How does a small helical protein hold a surface whose chemistry keeps changing? This site mixes hydrophobic side chains on β-strands, exposed backbone groups that can take hydrogen bonds, and scattered charges of both signs. It belongs to a phage gp6-like head-tail connector protein from Halobacteroidaceae. Every structure and binding effect here is a prediction, not an experimental finding.

Here is the target: MALELISGSVVTPITVAEVKEHLQIDNNDEDSLLDSYIKAATKAVENITGRSLITQSWRQLFFKPKLPLVLLKRPVQEISEAKYLENGAEVIWEVANYQLLGFKVEAENLPADYIYVEYKSGYGDNAEDVPEDIRQVIKLLVAYWYKNRSEIAAVPEGFKELLNSYKTIMY

And here is our starting minibinder, of 82 residues: MKKKFTEVEFKWFERAFANFIEEAADNLRFDGNPEDAKKLKELYEKGDYAGLFDLLESLEGEFNEHLRLQLEDILEFIKKLQ

A model of the two together, with the target as the first chain:
């Protein structure tokens, strides 16, 4: 399987204002820098966990798969569309022929060797929909980079360990 | 490579593979390996796929679980095309 991002997140899990409150910053001189760190920390958490934080859309391609089709970008909200290739042409896989059960797509039969599923994933459209412990990790990571003014820096191992319960597994 | 893909199948794979390379490079950068991330992207941009897959295989154990699972499937798929 392989994935393509179709539509990204439209907000960040935490705001510049929240980071400034945490760091006790009382001016706007570094708002652009802090916004960059927030975006980088959000990407880092999504990369480490494999999770979608704010609602986004993915297309997952399957090559000669077995049932169930396991969706990797979680939590899964809904399938927007499924298609397969028949004689080199895209054909809609009708919703009556499959069902979404959590992050797994079940069906009686697979329609072809090449299938893709387009789906929405994330905790919701708003920053407060993201789990508070994830929001806290992002905030702390931004604060760490702010205090350690290197270029976009490595994520310390301790931050990765805080995310262990969110890491994607095949099961 | 014998012709195994229609044009549509190849476009599907190409887009997904491009995303995988971006996420893999990000993983390496966030792990503190920016030179490996740079090398990976350079090999991809040059179209040096033999070098690219050799590097990806050597780094497989370093990737986050969800990326390692993707890489294993991509490598298995590529081997079947040869």
């Amino acid at each position: 399987m392989a994935l393509e991002l179709i539509s990204g997140s439209v907000v960040t899990p935490i705001t510049v204002a929240e980071v400034k409150e945490h760091l006790q910053i009382d001016n706007n001189d570094e708002d652009s820098l802090l916004d960059s760190y927030i975006k980088a920390a959000t990407k880092a958490v999504e990369n480490i966990t494999g999770r979608s934080l704010i609602t986004q859309s993915w297309r997952q391609l399957f090559f000669k798969p077995k049932l169930p089709l396991v969706l990797l970008k979680r939590p899964v909200q809904e399938i927007s569309e499924a298609k397969y290739l028949e004689n080199g042409a895209e054909v809609i896989w009708e919703v009556a022929n499959y069902q979404l059960l959590g992050f797994k797509v079940e069906a009686e039969n697979l329609p072809a060797d090449y299938i893709y599923v387009e789906y929405k994933s994330g905790y919701g459209d708003n920053a407060e929909d993201v789990p508070e412990d994830i929001r806290q990790v992002i905030k702390l990571l931004v604060a760490y980079w702010y205090k350690n003014r290197s270029e976009i820096a490595a994520v310390p191992e301790g931050f990765k360990e805080l995310l262990n319960s969110y890491k994607t597994i095949m099961y | 490579m014998k012709k195994k893909f229609t044009e549509v199948e190849f476009k599907w794979f190409e887009r997904a593979f491009a995303n995988f390379i971006e996420e893999a490079a990000d993983n390496l950068r966030f792990d503190g390996n920016p030179e490996d991330a740079k090398k990976l992207k350079e090999l991809y941009e040059k179209g040096d796929y033999a070098g690219l897959f050799d590097l990806l295989e050597s780094l497989e154990g370093e990737f986050n679980e969800h990326l390692r699972l993707q890489l294993e499937d991509i490598l298995e798929f590529i081997k079947k095309l040869q």

Each round makes changes to the binder and compares the result with the current lead, the best design so far.

## Round 1: Positions 3 and 70

We change lysine 3 to arginine and glutamine 70 to threonine, and the design ranks worse. On helix 4, Gln70 lies against the target's Leu3 and Leu72, while the shorter threonine only grazes that patch. Arg3, in a loop, adds little. Lost reach is a plausible cause, and we keep the starting design.

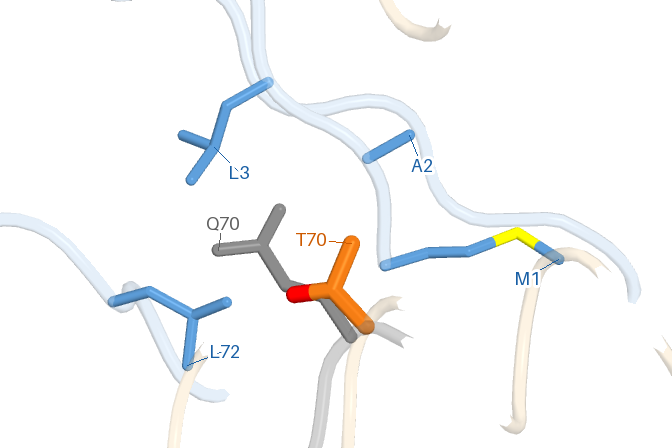
Glutamine 70 to threonine near target Leu3 and Leu72, with the old side chain gray, the new one orange and the target blue. Dashes in these pictures mark polar contacts in a single prediction; the text goes by what most predictions agree on, which may be fewer bonds.

## Round 2: Four smaller side chains

Phenylalanines 30 and 77 go to leucine, histidine 66 to serine and leucine 69 to threonine. Predicted binding is greatly reduced. On helix 1, Leu30 keeps the backbone hydrogen bond to target Val155 but loses Lys43. On helix 4, Ser66 gives up hydrogen bonds to the target backbone, Thr69 leaves Met170, and Leu77 no longer reaches Phe63. The losses probably add up.

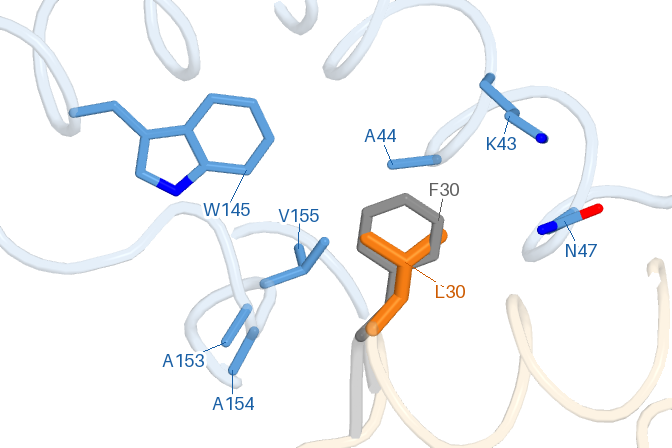
Phenylalanine 30 to leucine beside target Lys43, Ala44, Asn47 and Val155.

## Round 3: Acids and an aromatic ring

Now glutamate 9 goes to aspartate, aspartates 26 and 31 to glutamate, and phenylalanine 30 to tryptophan. This is a poorer predicted binder. Yet Trp30 touches more of the target, including Ala40 and Trp145, and the longer acids keep their salt bridges to target Lys43 and Lys160. Further back along helix 1, Asp9 leaves target Tyr114 for Leu85, and Trp12 loses target Glu90. The contacts offer no clear explanation.

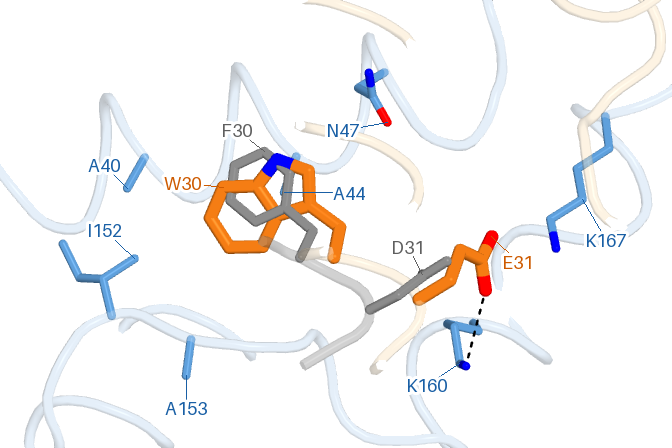
Phenylalanine 30 to tryptophan and aspartate 31 to glutamate, with target Ala40, Asn47, Lys160 and Lys167.

## Round 4: Positions 13 and 66

With phenylalanine 13 to methionine and histidine 66 to isoleucine, predicted binding is improved. Met13 keeps the contact with target Phe63. Ile66 trades histidine's hydrogen bonds for packing against target Leu72 and Lys73, whose hydrocarbon portions should suit it. The binder's Asn19 also gains a hydrogen bond to the backbone of target Leu5. We cannot divide the credit, and both changes enter the current lead.

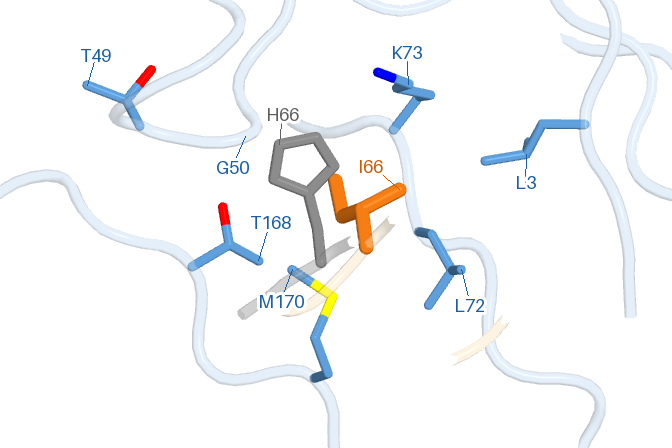
Histidine 66 to isoleucine among target Gly50, Leu72 and Lys73.

## Round 5: Positions 34 and 70

Proline 34 to threonine and glutamine 70 to phenylalanine are expected to reduce affinity sharply. Position 34, on helix 2, has no steady target contact either way. In the current lead, Gln70 hydrogen-bonds to the backbone of target Leu3. Phenylalanine covers more surface but cannot make that bond, which may explain the drop.

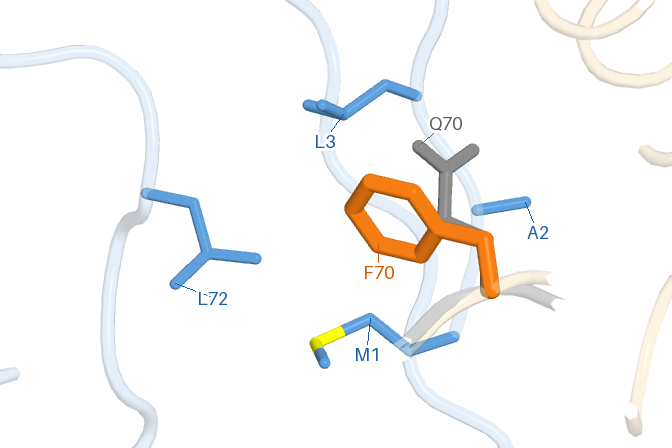
Glutamine 70 to phenylalanine beside target Met1, Ala2, Leu3 and Leu72.

## Round 6: Two positive charges

We take tryptophan 12 to arginine and glutamate 23 to lysine. The design ranks far worse, and no reliable complex is predicted. Trp12 covers the target's Leu61, Leu85, Tyr114 and Tyr116, a hydrophobic patch probably ill-suited to a charge. Lys23 would also bring a like charge near target Lys73.

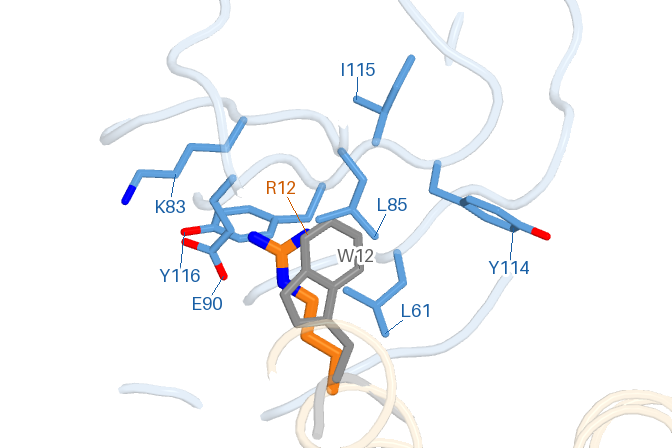
Tryptophan 12 to arginine, overlaid on the earlier pose, near target Leu61, Leu85, Tyr114 and Tyr116.

## Round 7: Positions 19, 31, 34 and 70

Asparagine 19 and proline 34 go to isoleucine, aspartate 31 to proline and glutamine 70 to glutamate. Predicted binding is much reduced, with the binder's placement uncertain. Asn19 and Gln70 both hydrogen-bond to the target's N-terminal backbone, and neither replacement side chain can normally donate such a bond. Pro31 also removes the acid that pairs with target Lys160.

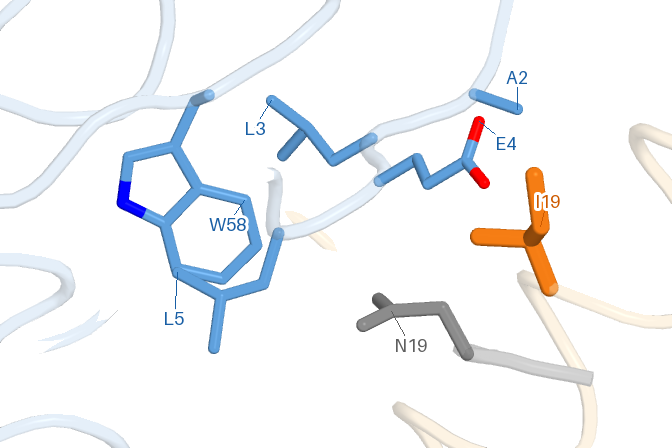
Asparagine 19 to isoleucine beside target Leu3, Glu4 and Leu5.

## Round 8: Positions 6, 9, 12 and 53

Threonine 6 goes to asparagine, glutamate 9 to glutamine, tryptophan 12 to leucine and phenylalanine 53 to arginine. The result is a better predicted binder. From its loop, Asn6 gains a hydrogen bond to the backbone of target Gly88. Gln9 stays against target Leu85 and Tyr114 without a charge. Leu12 covers less than tryptophan but still meets target Leu61 and Tyr116, and Met13 now reaches Leu61 too, perhaps a snugger fit. Position 53, on helix 3, remains outside the interface. All four changes carry forward, their separate effects unknown.

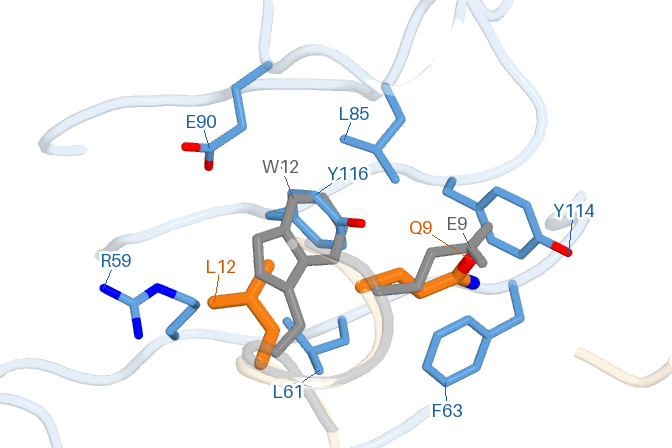
Tryptophan 12 to leucine and glutamate 9 to glutamine, with target Leu61, Leu85, Tyr114 and Tyr116.

## Round 9: Positions 6, 8, 9 and 65

After asparagine 6 to serine, valine 8 to isoleucine, glutamine 9 to alanine and glutamate 65 to aspartate, predicted binding is essentially unchanged. Ser6 lacks the bond to target Gly88, and Ala9 loses Leu85, while Ile8 adds target Ala89 and Asp65 meets Met170. These positions may be forgiving, or the effects may cancel. The current lead stays.

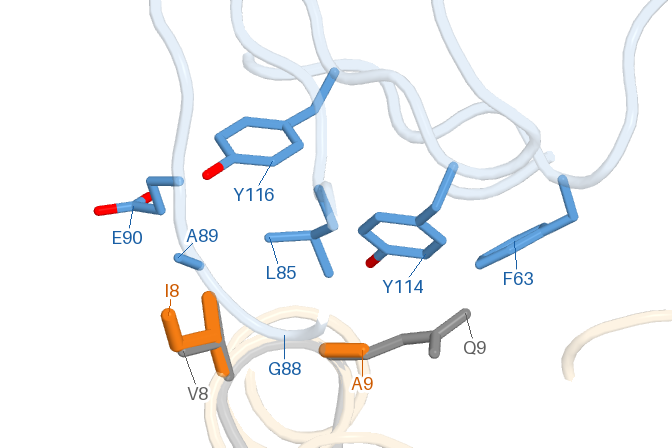
Valine 8 to isoleucine and glutamine 9 to alanine near target Leu85, Ala89 and Tyr114.

## Round 10: Positions 6, 26, 30 and 69

Next come asparagine 6 to tyrosine, aspartate 26 to glutamate, phenylalanine 30 to alanine and leucine 69 to isoleucine. This ranks much worse. The binder shifts, and none of the new residues holds a steady target contact. Removing the ring that spans target Lys43, Ala44 and Val155 is a likely contributor.

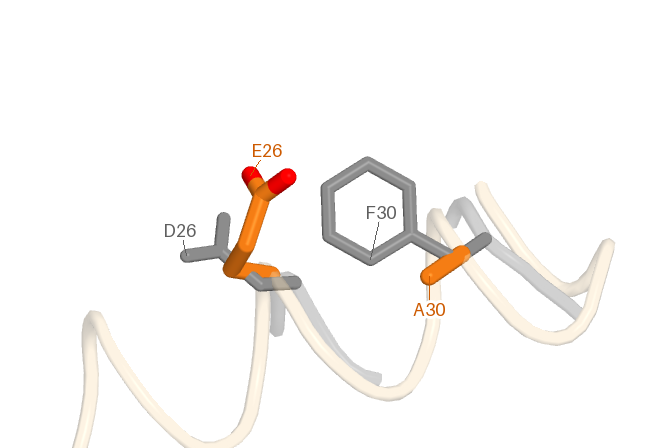
Phenylalanine 30 to alanine and aspartate 26 to glutamate, with the old binder overlaid on the new pose and no target residue near enough to show.

## Round 11: Positions 23, 30, 65 and 69

Glutamate 23 to aspartate, phenylalanine 30 to methionine, and both glutamate 65 and leucine 69 to serine give a far poorer predicted binder, with no dependable pose. Asp23 may be too short for the salt bridge to target Lys73. Met30 lacks the flat ring, and Ser69 offers target Leu72 little hydrophobic surface.

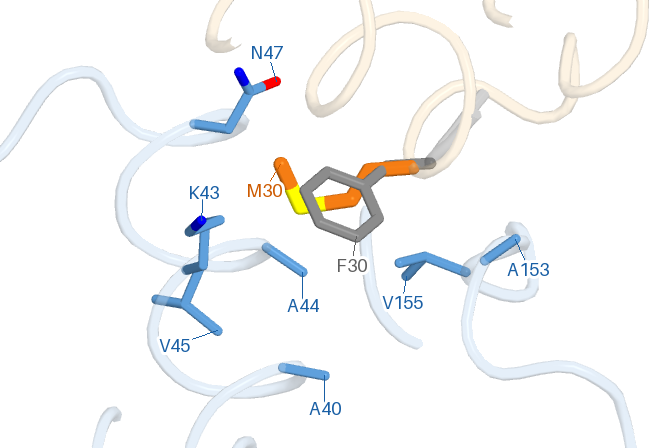
Phenylalanine 30 to methionine, overlaid on the earlier pose, near target Lys43, Ala44 and Val155.

## Round 12: Two β-branched residues

We pair valine 8 to isoleucine with glutamine 70 to threonine, and predicted binding is strongly reduced. Ile8 loses valine's contacts with target Leu85 and Glu90, and Thr70 loses the hydrogen bond to target Leu3. Since Ile8 was tolerated in round 9 and Thr70 also featured in round 1, suspicion falls on the threonine.

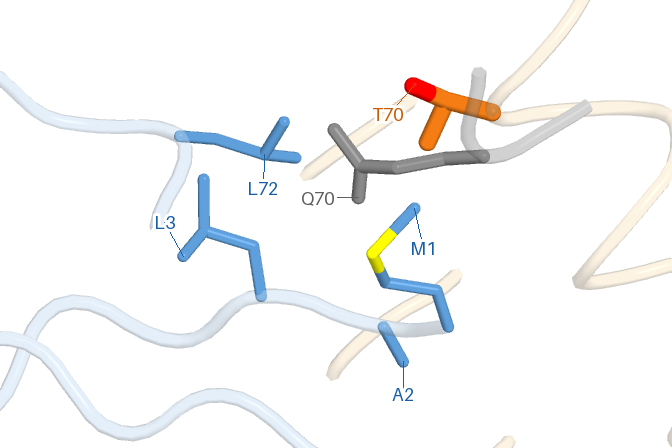
Glutamine 70 to threonine near target Met1, Leu3 and Leu72.

## Round 13: Positions 29 and 30

Arginine 29 to leucine and phenylalanine 30 to valine are expected to reduce affinity greatly, leaving the pose unresolved. Arg29 only brushes target Ala153 and Ala154. The likelier problem is Val30, which is short for the space the ring fills and less favorable in a helix.

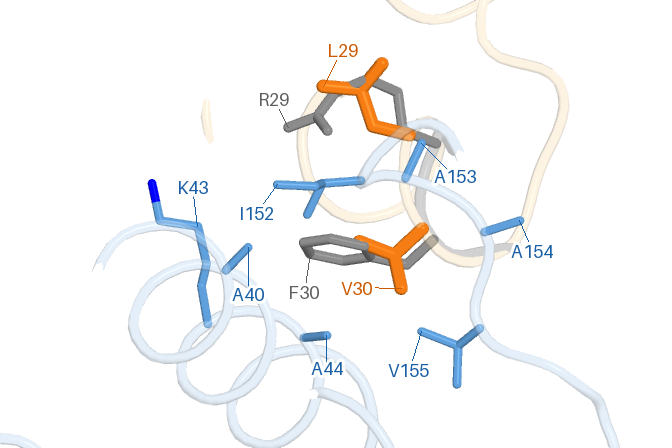
Phenylalanine 30 to valine and arginine 29 to leucine, overlaid on the earlier pose, near target Ala44, Ala153 and Val155.

## Round 14: Positions 6, 9, 30 and 66

Asparagine 6 goes to histidine, glutamine 9 to glutamate, phenylalanine 30 to isoleucine and isoleucine 66 to leucine. The design ranks worse. Ile30 keeps the backbone bond to target Val155 but misses Lys43 and Ala153. His6 lets go of target Gly88, Glu9 of Leu85, and Leu66 of Gly50 and Leu72. Any of these losses could contribute.

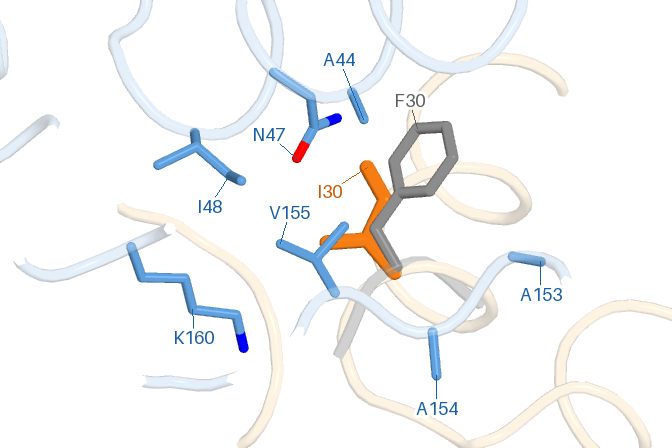
Phenylalanine 30 to isoleucine beside target Ala44, Asn47, Ile48 and Val155.

## Round 15: Positions 16 and 19

With alanine 16 to valine and asparagine 19 to glutamate, predicted binding is heavily reduced and no convincing complex emerges. Glu19 replaces the amide that bonds to the backbone of target Leu3 and Leu5, and it would put a negative charge beside target Glu4. Val16 may also crowd target Ala2.

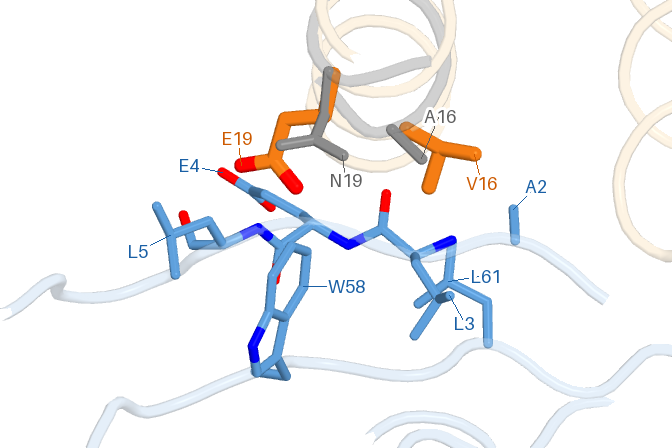
Asparagine 19 to glutamate and alanine 16 to valine, overlaid on the earlier pose, beside target Ala2, Leu3, Glu4 and Leu5.

## Round 16: Positions 27 and 29

Asparagine 27 to glutamine and arginine 29 to glycine make a much poorer predicted binder. The longer amide still touches target Asn47 but loses its hydrogen bond, and the binder's Asn19 loses its bond to target Leu5. Gly29 gives up little contact, though it may loosen helix 1.

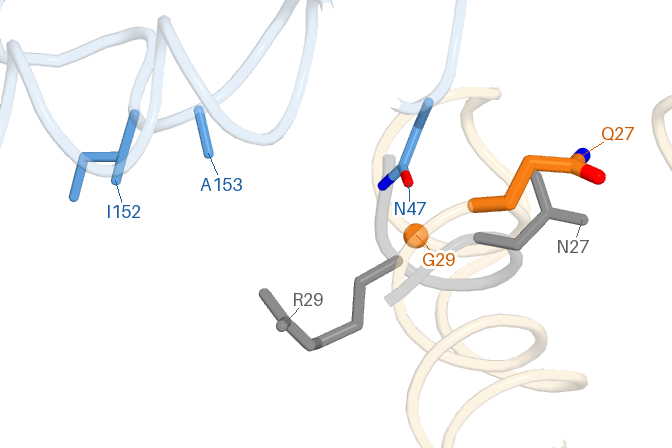
Asparagine 27 to glutamine and arginine 29 to glycine near target Asn47, Ile152 and Ala153.

## Round 17: Along helix 1

We change valine 8 to histidine, asparagine 19 to alanine, and both arginine 15 and glutamate 23 to tyrosine. This ranks far worse, without a trustworthy pose. The new side chains cannot reproduce Asn19's hydrogen bonds or the salt bridges from Arg15 to target Glu4 and from Glu23 to target Lys73, which probably explains the result.

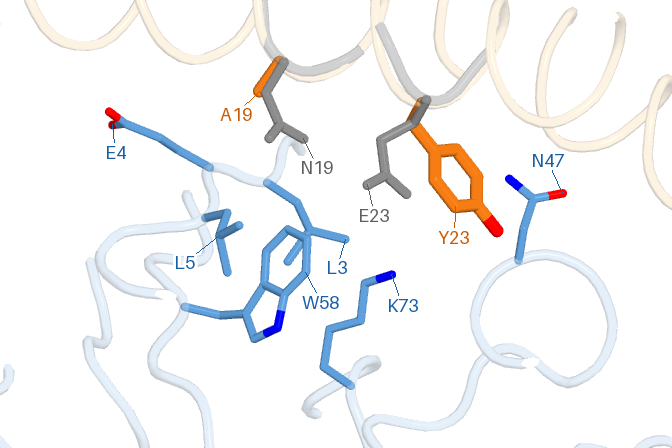
Asparagine 19 to alanine and glutamate 23 to tyrosine, overlaid on the earlier pose, near target Leu3, Leu5 and Lys73.

## What this target wants

The best design comes from round 8 and includes the changes from round 4. It ranks better than the start, and its interface is predicted with confidence.

Its sequence is: MKKKFNEVQFKLMERAFANFIEEAADNLRFDGNPEDAKKLKELYEKGDYAGLRDLLESLEGEFNEILRLQLEDILEFIKKLQ

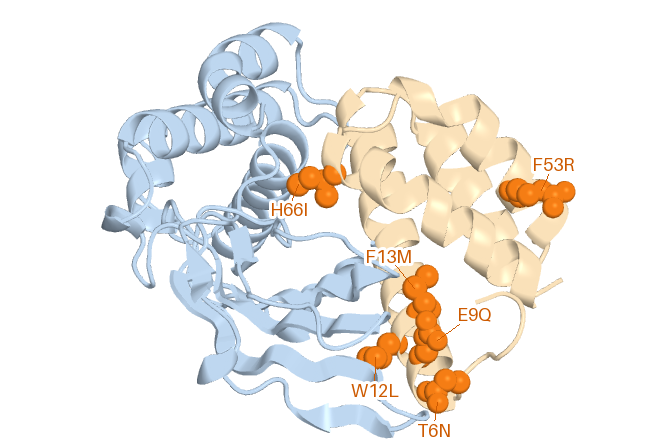
The final complex, with the target pale blue, the binder pale orange and side chains that differ from the start as orange spheres.

Because the changes always came in groups, our lessons about single positions are inferences. The predictions favor a binder whose helix 1 carries most of the interface, with phenylalanine at 30 against target Lys43, Ala44 and Val155. Every design with a smaller or larger residue there ranks worse. They also favor moderately sized hydrophobic residues: Leu12 and Met13 over target Leu61, and Ile66, on helix 4, beside target Leu72.

Among polar groups, the predictions favor amides of the original length: Asn19 and Gln70 for the target's N-terminal backbone, and Asn27 for its Asn47. The best design also keeps acids at 23, 26 and 31 facing target lysines, and Arg15 facing target Glu4. Positions 6, 8 and 9 appear to allow some variation.

What the predictions disfavor is charge on the hydrophobic patch, like charges face to face, and giving up those amide hydrogen bonds, even for a side chain that covers more surface.